The surface this binder covers has two parts: a helix, with a mix of greasy and polar side chains, and a neighbouring strand that offers backbone hydrogen bonds before running into a loop. They belong to the target, an archaeal protein containing the ligand-binding domain of the AsnC/Lrp transcription regulators.

Target sequence: MQSGISVFIGAVTDEKIKTANIVASIRPVKGVKTIYELTGTLDLLIFAQSDSLHEINNLVEAVRACGGVKETTTYIVLESTENKQ

The starting design is an 83-residue minibinder: SKREILRQLVEEFGDRVRVPPIEVDGDWVSASVRVVDDDGNVEYQAQSYVPAPSPEAVAEAQRASEEFAEIVEEARAELAAQQ

In silico complex, binder last:
Amino acid sequence: MQSGISVFIGAVTDEKIKTANIVASIRPVKGVKTIYELTGTLDLLIFAQSDSLHEINNLVEAVRACGGVKETTTYIVLESTENKQ
Amino acid sequence: SKREILRQLVEEFGDRVRVPPIEVDGDWVSASVRVVDDDGNVEYQAQSYVPAPSPEAVAEAQRASEEFAEIVEEARAELAAQQ
Repeated sequence: MQSGISVFIGAVTDEKIKTANIVASIRPVKGVKTIYELTGTLDLLIFAQSDSLHEINNLVEAVRACGGVKETTTYIVLESTENKQ
Repeated sequence: SKREILRQLVEEFGDRVRVPPIEVDGDWVSASVRVVDDDGNVEYQAQSYVPAPSPEAVAEAQRASEEFAEIVEEARAELAAQQ
């Protein structure tokens, strides 16, 4: 019984393509949970989960293949601290 | 677990996995594991941050970095033994 793996994918997108269209193409990628549209150097931050790093690699490649996604860097969650007060 | 995630990282990416030295940046210290492409760009990163720059924080980050390196080398040895 293995725990799932969580990642945040930081993406830079093509200015020539409407962000809404890029987000729409990413939404159906299996394992994608939340897509945040940002200001600054990154355009999107994508929270995703899968059962293994192999599946995470497949997921990341699917996101990179979406039209308008230029570059990605994936941040792997090693630990999380839950603030329950 | 951290160990299992790092083992899977090595299984998936092989010798592209790197454990760079700890990084001290103003108000925090970090230990990292990275996967790089042929151009040296970071494709994947896993980090452990320790806030507040103090001798204790540096020591903790150094221990985490040494643990990362141990796990990566152990996984590499296991892959090499499969050949």

Every structure and every effect on binding here comes from computation, not experiment. Each variant is made from the best design so far, the template, and compared with it. Mutations are always in the binder.

Q: In the binder's first helix, I5 rests on the target's I5 and L78, and F13 on the target's N57. With I5R/F13L, does the binder hold on any differently?

A: Yes, it is predicted to lose much of its hold, and no reliable bound arrangement emerges. Placing a charge among greasy side chains is a plausible cause, though F13L may contribute.

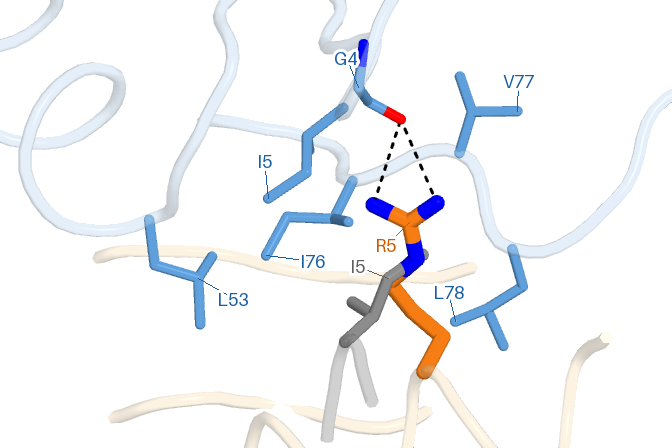
I5R near target I5, L53 and L78, with the old side chain gray, the new one orange and target residues blue. The close-ups each come from a single predicted structure, whose polar contacts are dashed; only those that persist from model to model count as bonds in the text.

Q: E43, in the binder's third strand, forms a backbone hydrogen bond with target T74. Which way does affinity move with E43L?

A: Predicted affinity stays about level, and the template is kept. Leucine makes the same bond, which needs no particular side chain.

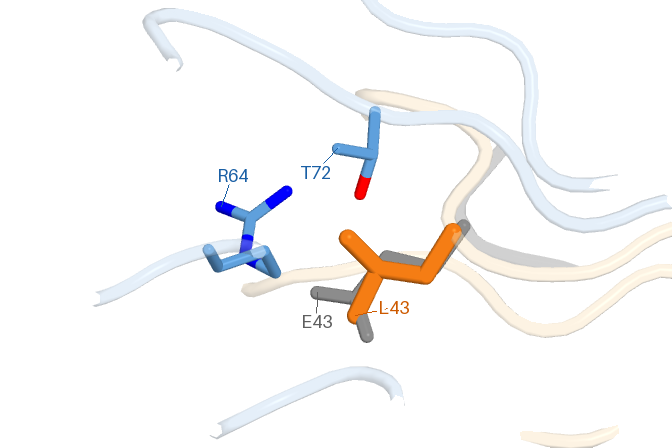
E43L beside target R64 and T72.

Q: First-helix L6 grazes target L78, while third-strand Y44 hydrogen-bonds to target N57 and lies against V60, T74 and I76. Does L6A/Y44D strengthen or weaken the complex?

A: It greatly weakens the modelled complex, leaving the binder's placement uncertain. A short, charged aspartate probably cannot replace the ring, although L6A is not tested alone.

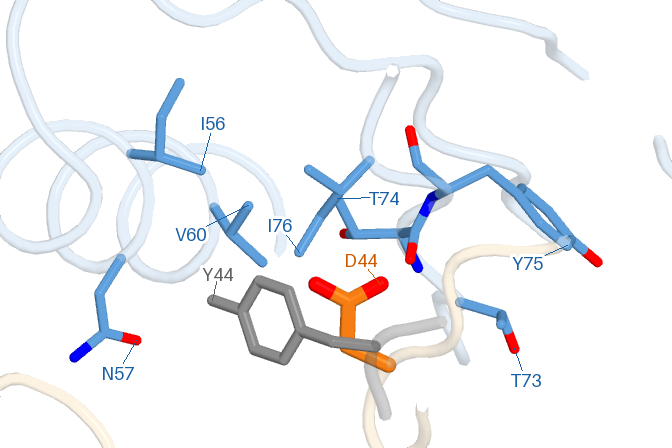
Y44D, overlaid on the template's pose, near target N57, V60, T74 and I76.

Q: Along the strand from that tyrosine, A46 contacts target L78. Would you expect Y44S/A46M to destabilise the complex?

A: Yes, severe destabilisation is predicted, with no dependable pose. Serine may leave a hollow where the ring was, methionine may crowd target L78, or both.

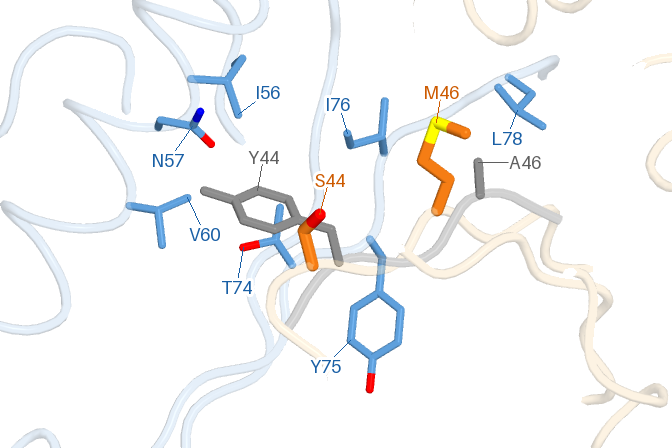
Y44S/A46M among target N57, V60, I76 and L78.

Q: On the first helix, E4 touches target Q2, and E12 leans on and hydrogen-bonds to target H54 and N57. What happens with E4H/E12S?

A: Computed binding deteriorates sharply, and the docking is unclear. Serine is probably too short to reach both partners, but E4H could share the blame.

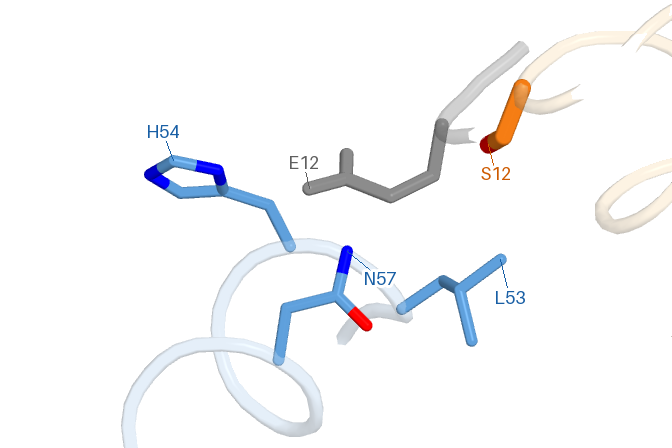
E12S facing target L53, H54 and N57.

Q: Q8, also on the first helix, sits against target L53 and hydrogen-bonds to its backbone. If we swap in Q8W, does the grip change?

A: Yes, the predicted grip is far weaker, with no trustworthy pose. Tryptophan likely struggles to fit this spot and reproduce glutamine's bond.

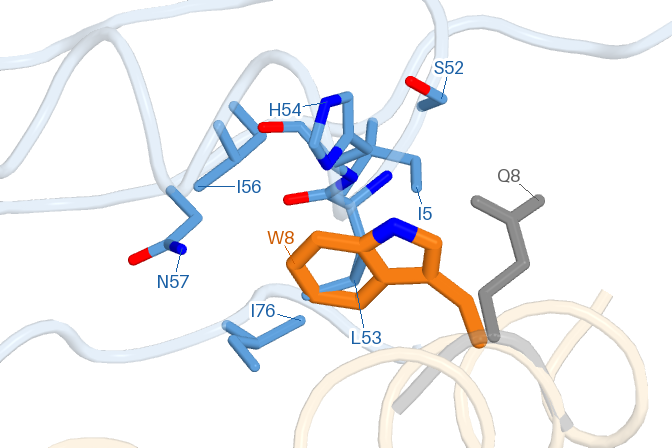
Q8W, overlaid on the template's pose, near target S52, L53 and H54.

Q: F68 reaches from the binder's second helix to target L78. Which direction does affinity take with F68S?

A: Downward, in the prediction, and the binder finds no convincing position. A small polar serine presumably leaves the target's leucine less well covered.

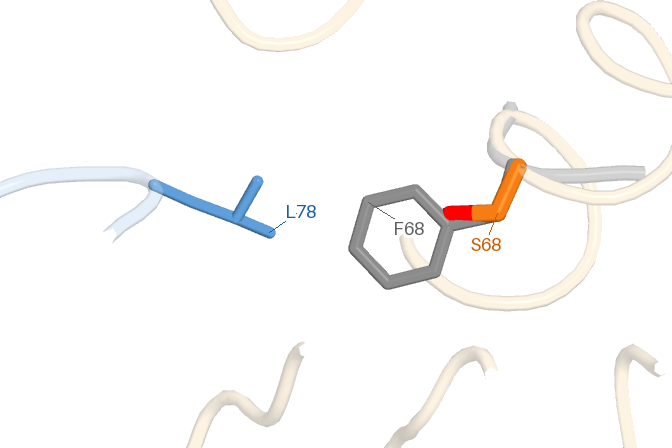
F68S beside target L78.

Q: Third-strand Q47 only brushes target L78. Does Q47A strengthen or weaken the complex?

A: It strengthens the modelled complex, so Q47A enters the template. Alanine makes the same glancing contact, which leaves the gain unexplained.

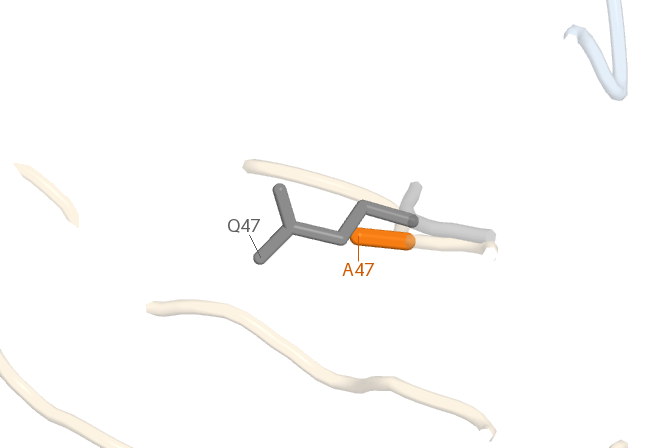
Q47A, with no target residue near enough to draw.

Q: Binder E12 bonds to target H54 and N57, and binder F68 covers target L78. Is binding enhanced by E12R/F68Y?

A: No, predicted binding is greatly diminished, without a credible pose. Reversing the charge may disrupt the hydrogen bonds, and the added hydroxyl may suit a greasy contact poorly.

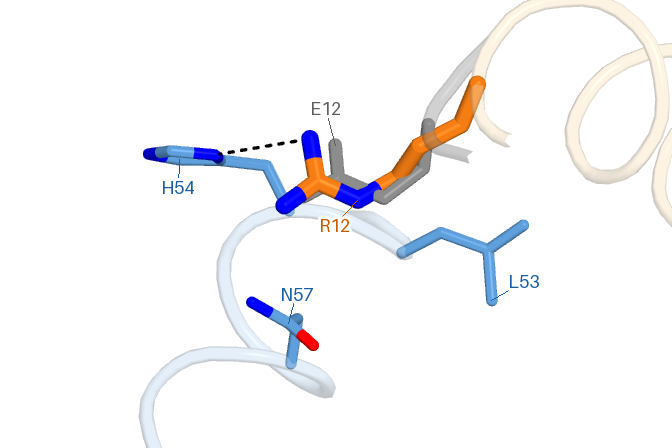
E12R near target L53, H54 and N57.

Q: Binder Q8 meets target L53, and binder F13 meets target N57. Would you expect Q8R/F13Y to destabilise the complex?

A: Yes, the computed complex is much less stable and its geometry unresolved. Both side chains grow, perhaps beyond the room available against the target's helix.

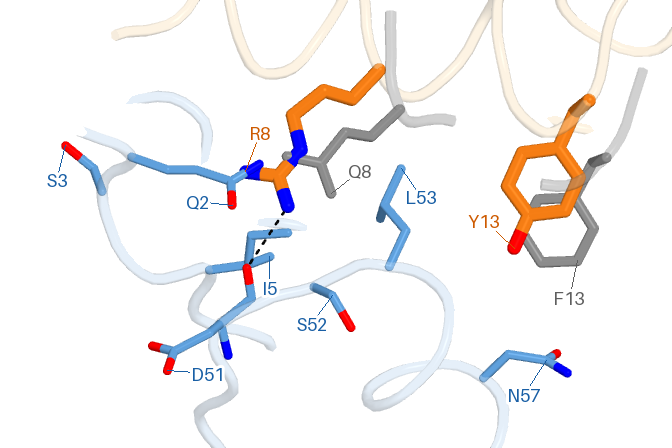
Q8R/F13Y with target S52, L53 and N57.

Q: Third-strand Q45 pairs with the backbone of target T74 and I76, while E12 bonds to the target's helix. What happens when the binder carries E12M/Q45K?

A: Binding is predicted to deteriorate badly. K45 keeps the pairing and adds contact with target Y75, and M12 lies against target L53, H54 and N57 without hydrogen bonds. Binder F13 also slips off target N57, and binder Y44 off target V60. The new packing apparently cannot repay these losses.

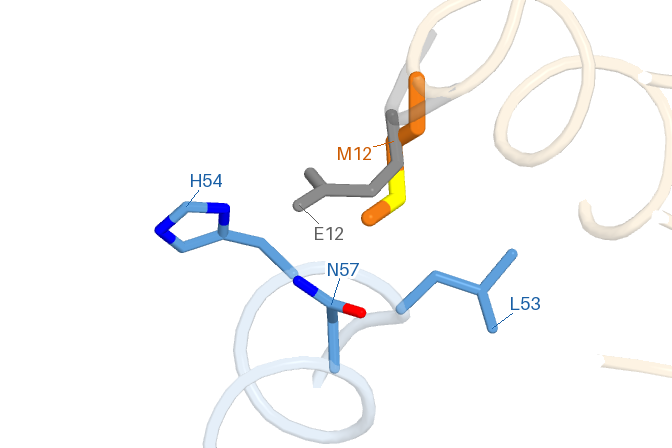
E12M against target L53, H54 and N57.

Q: In the first helix, K2 rests on target L78 and F13 on target N57. Does the binder hold on differently with K2R/F13H?

A: Yes, its modelled hold loosens. R2 only skims target L78 and E79, and H13 hardly reaches target N57, so poorer packing at either site could be responsible.

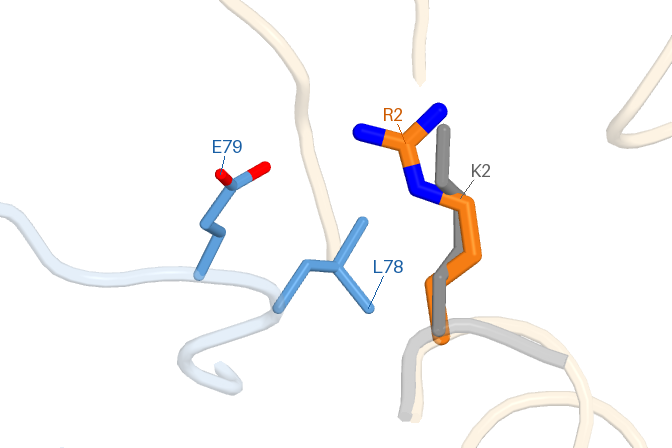
K2R near target L78 and E79.

Q: Binder loop residue N41 has no lasting target contact, and Q45 pairs with target T74 and I76. Where does affinity go with N41R/Q45E?

A: Predicted affinity goes up, and both mutations join the template. R41 still has no steady partner and E45 keeps the same backbone bonds, so the contacts reveal neither why nor which mutation helps.

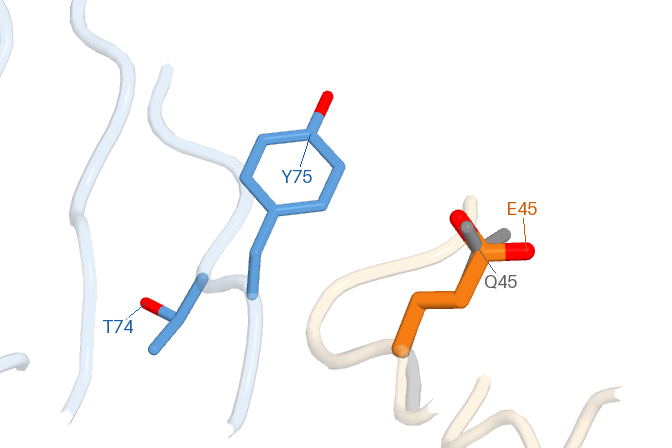
Q45E beside target T74 and Y75.

Q: First-helix L9 touches target L53, while A52, in a binder loop, makes no consistent contact. Does L9V/A52G strengthen or weaken the complex?

A: It strengthens the computed complex, and both mutations are carried forward. V9 still meets target L53, binder E12 now does too, and binder K2 and L6 settle against target L78. The smaller valine may let the helix seat more closely, though the glycine could also matter.

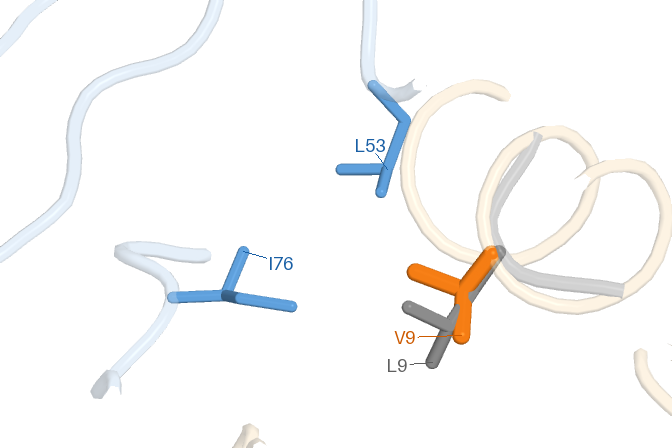
L9V near target L53 and I76.

Q: E12 now lies against target L53, H54 and N57, hydrogen-bonding to the last two. Is binding enhanced by E12Y?

A: No, it is predicted to diminish. Tyrosine keeps those contacts and bonds, but binder F13 loses its contact with target N57. The bulky ring may be displacing its neighbour.

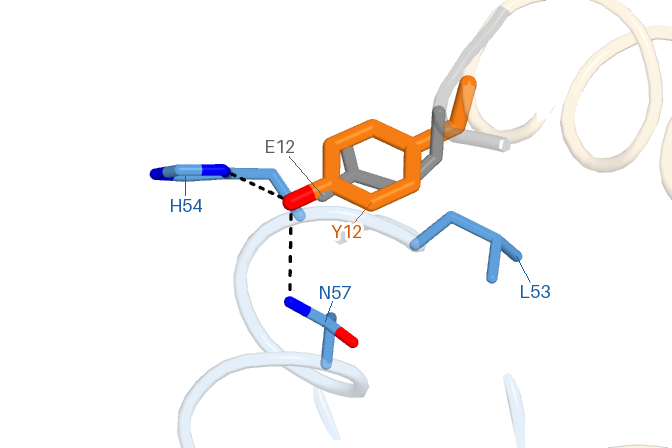
E12Y facing target L53, H54 and N57.

Q: Binder Y44 engages target N57, V60, T74 and I76, and E45 pairs with the target's strand. Would you expect Y44I/E45Y to destabilise the complex?

A: Yes, a large loss of stability is predicted, with no well-defined pose. Isoleucine is greasy but lacks tyrosine's reach and hydroxyl. That fits the other Y44 replacements, although each comes with a second mutation.

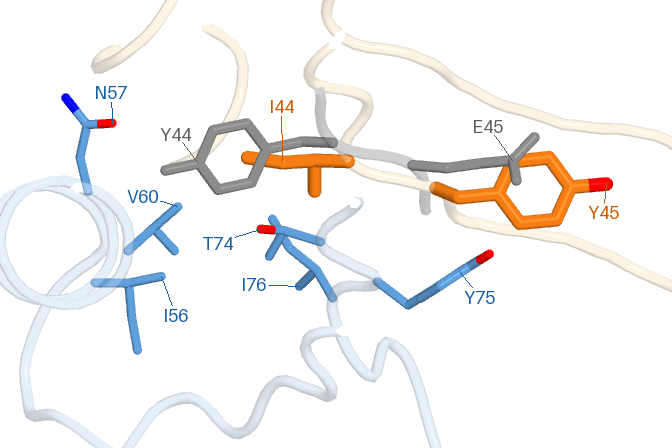
Y44I/E45Y among target N57, V60, Y75 and I76.

Q: Binder E43 pairs with target T74 and sits near the like-charged target E61, while A46 touches target L78. What happens to binding with E43M/A46E?

A: Modelled binding falls steeply, and the binder cannot be placed reliably. Since position 43 tolerated leucine earlier, the likelier culprit is the charge that A46E puts beside the target's leucine.

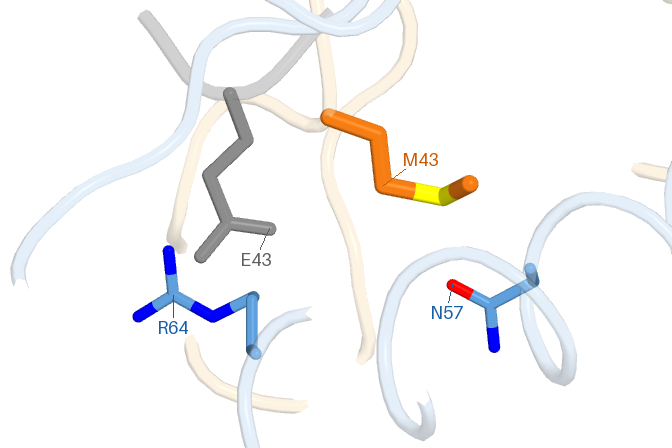
E43M near target N57 and R64.

Q: Binder loop residue V42 lightly touches target T72 and T73, and F68 covers target L78. If we swap in V42H/F68L, does the hold change?

A: Yes, the predicted hold is much weaker. H42 only grazes target T72, and L68 has no stable target contact. Leucine may be too short to stand in for the ring, though V42H may add to the damage.

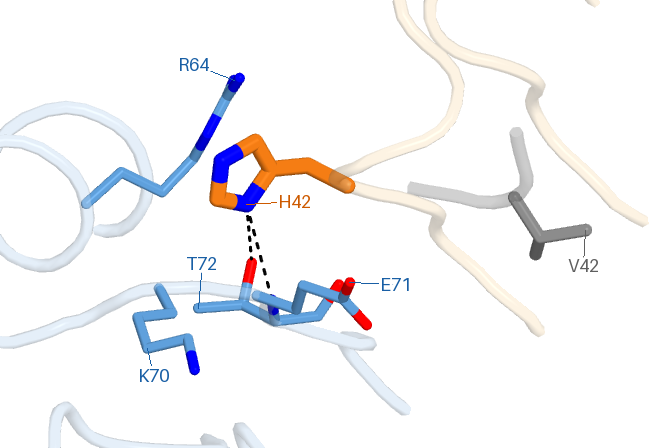
V42H near target K70, E71 and T72, with the template overlaid on the variant's pose.

The best design carries L9V/N41R/Q45E/Q47A/A52G. It is predicted to bind far better than the start, with a confidently modelled interface.

Final sequence: SKREILRQVVEEFGDRVRVPPIEVDGDWVSASVRVVDDDGRVEYEAASYVPGPSPEAVAEAQRASEEFAEIVEEARAELAAQQ

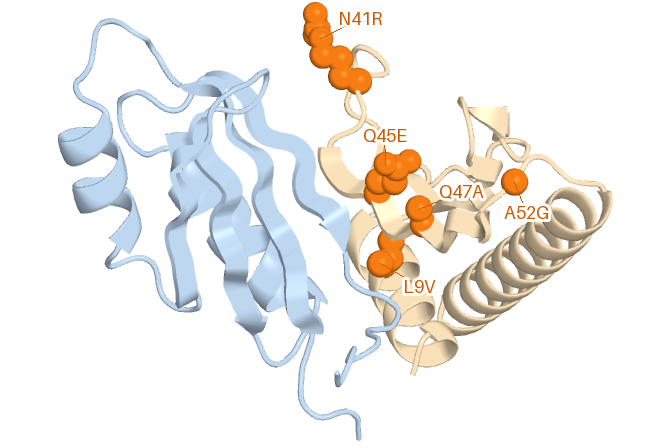
The final complex, with the target pale blue, the binder pale orange and side chains that differ from the start as orange spheres.

So what does this target want? The predictions favor a binder strand whose positions 43 and 45 pair with the backbone of target T74 and I76, with some freedom in their side chains. Between them they favor Y44, whose ring covers target V60, T74 and I76 while it hydrogen-bonds to target N57.

Against the target's helix, they favor polar side chains of moderate size: Q8 for the backbone of target L53, and E12 for target H54 and N57. Binder V9 and F13 supply hydrophobic packing alongside. Target L78 is best surrounded by nonpolar surface, here from binder K2, I5, L6, a small A46 and the ring of F68.

The changes to avoid, judging partly from paired mutations, are bulk at binder positions 8 and 12, charge at 5 and 46, and loss of the rings at 44 and 68. The predicted gains all leave the main contacts in place, and come from trimming side chains or making modest changes around them.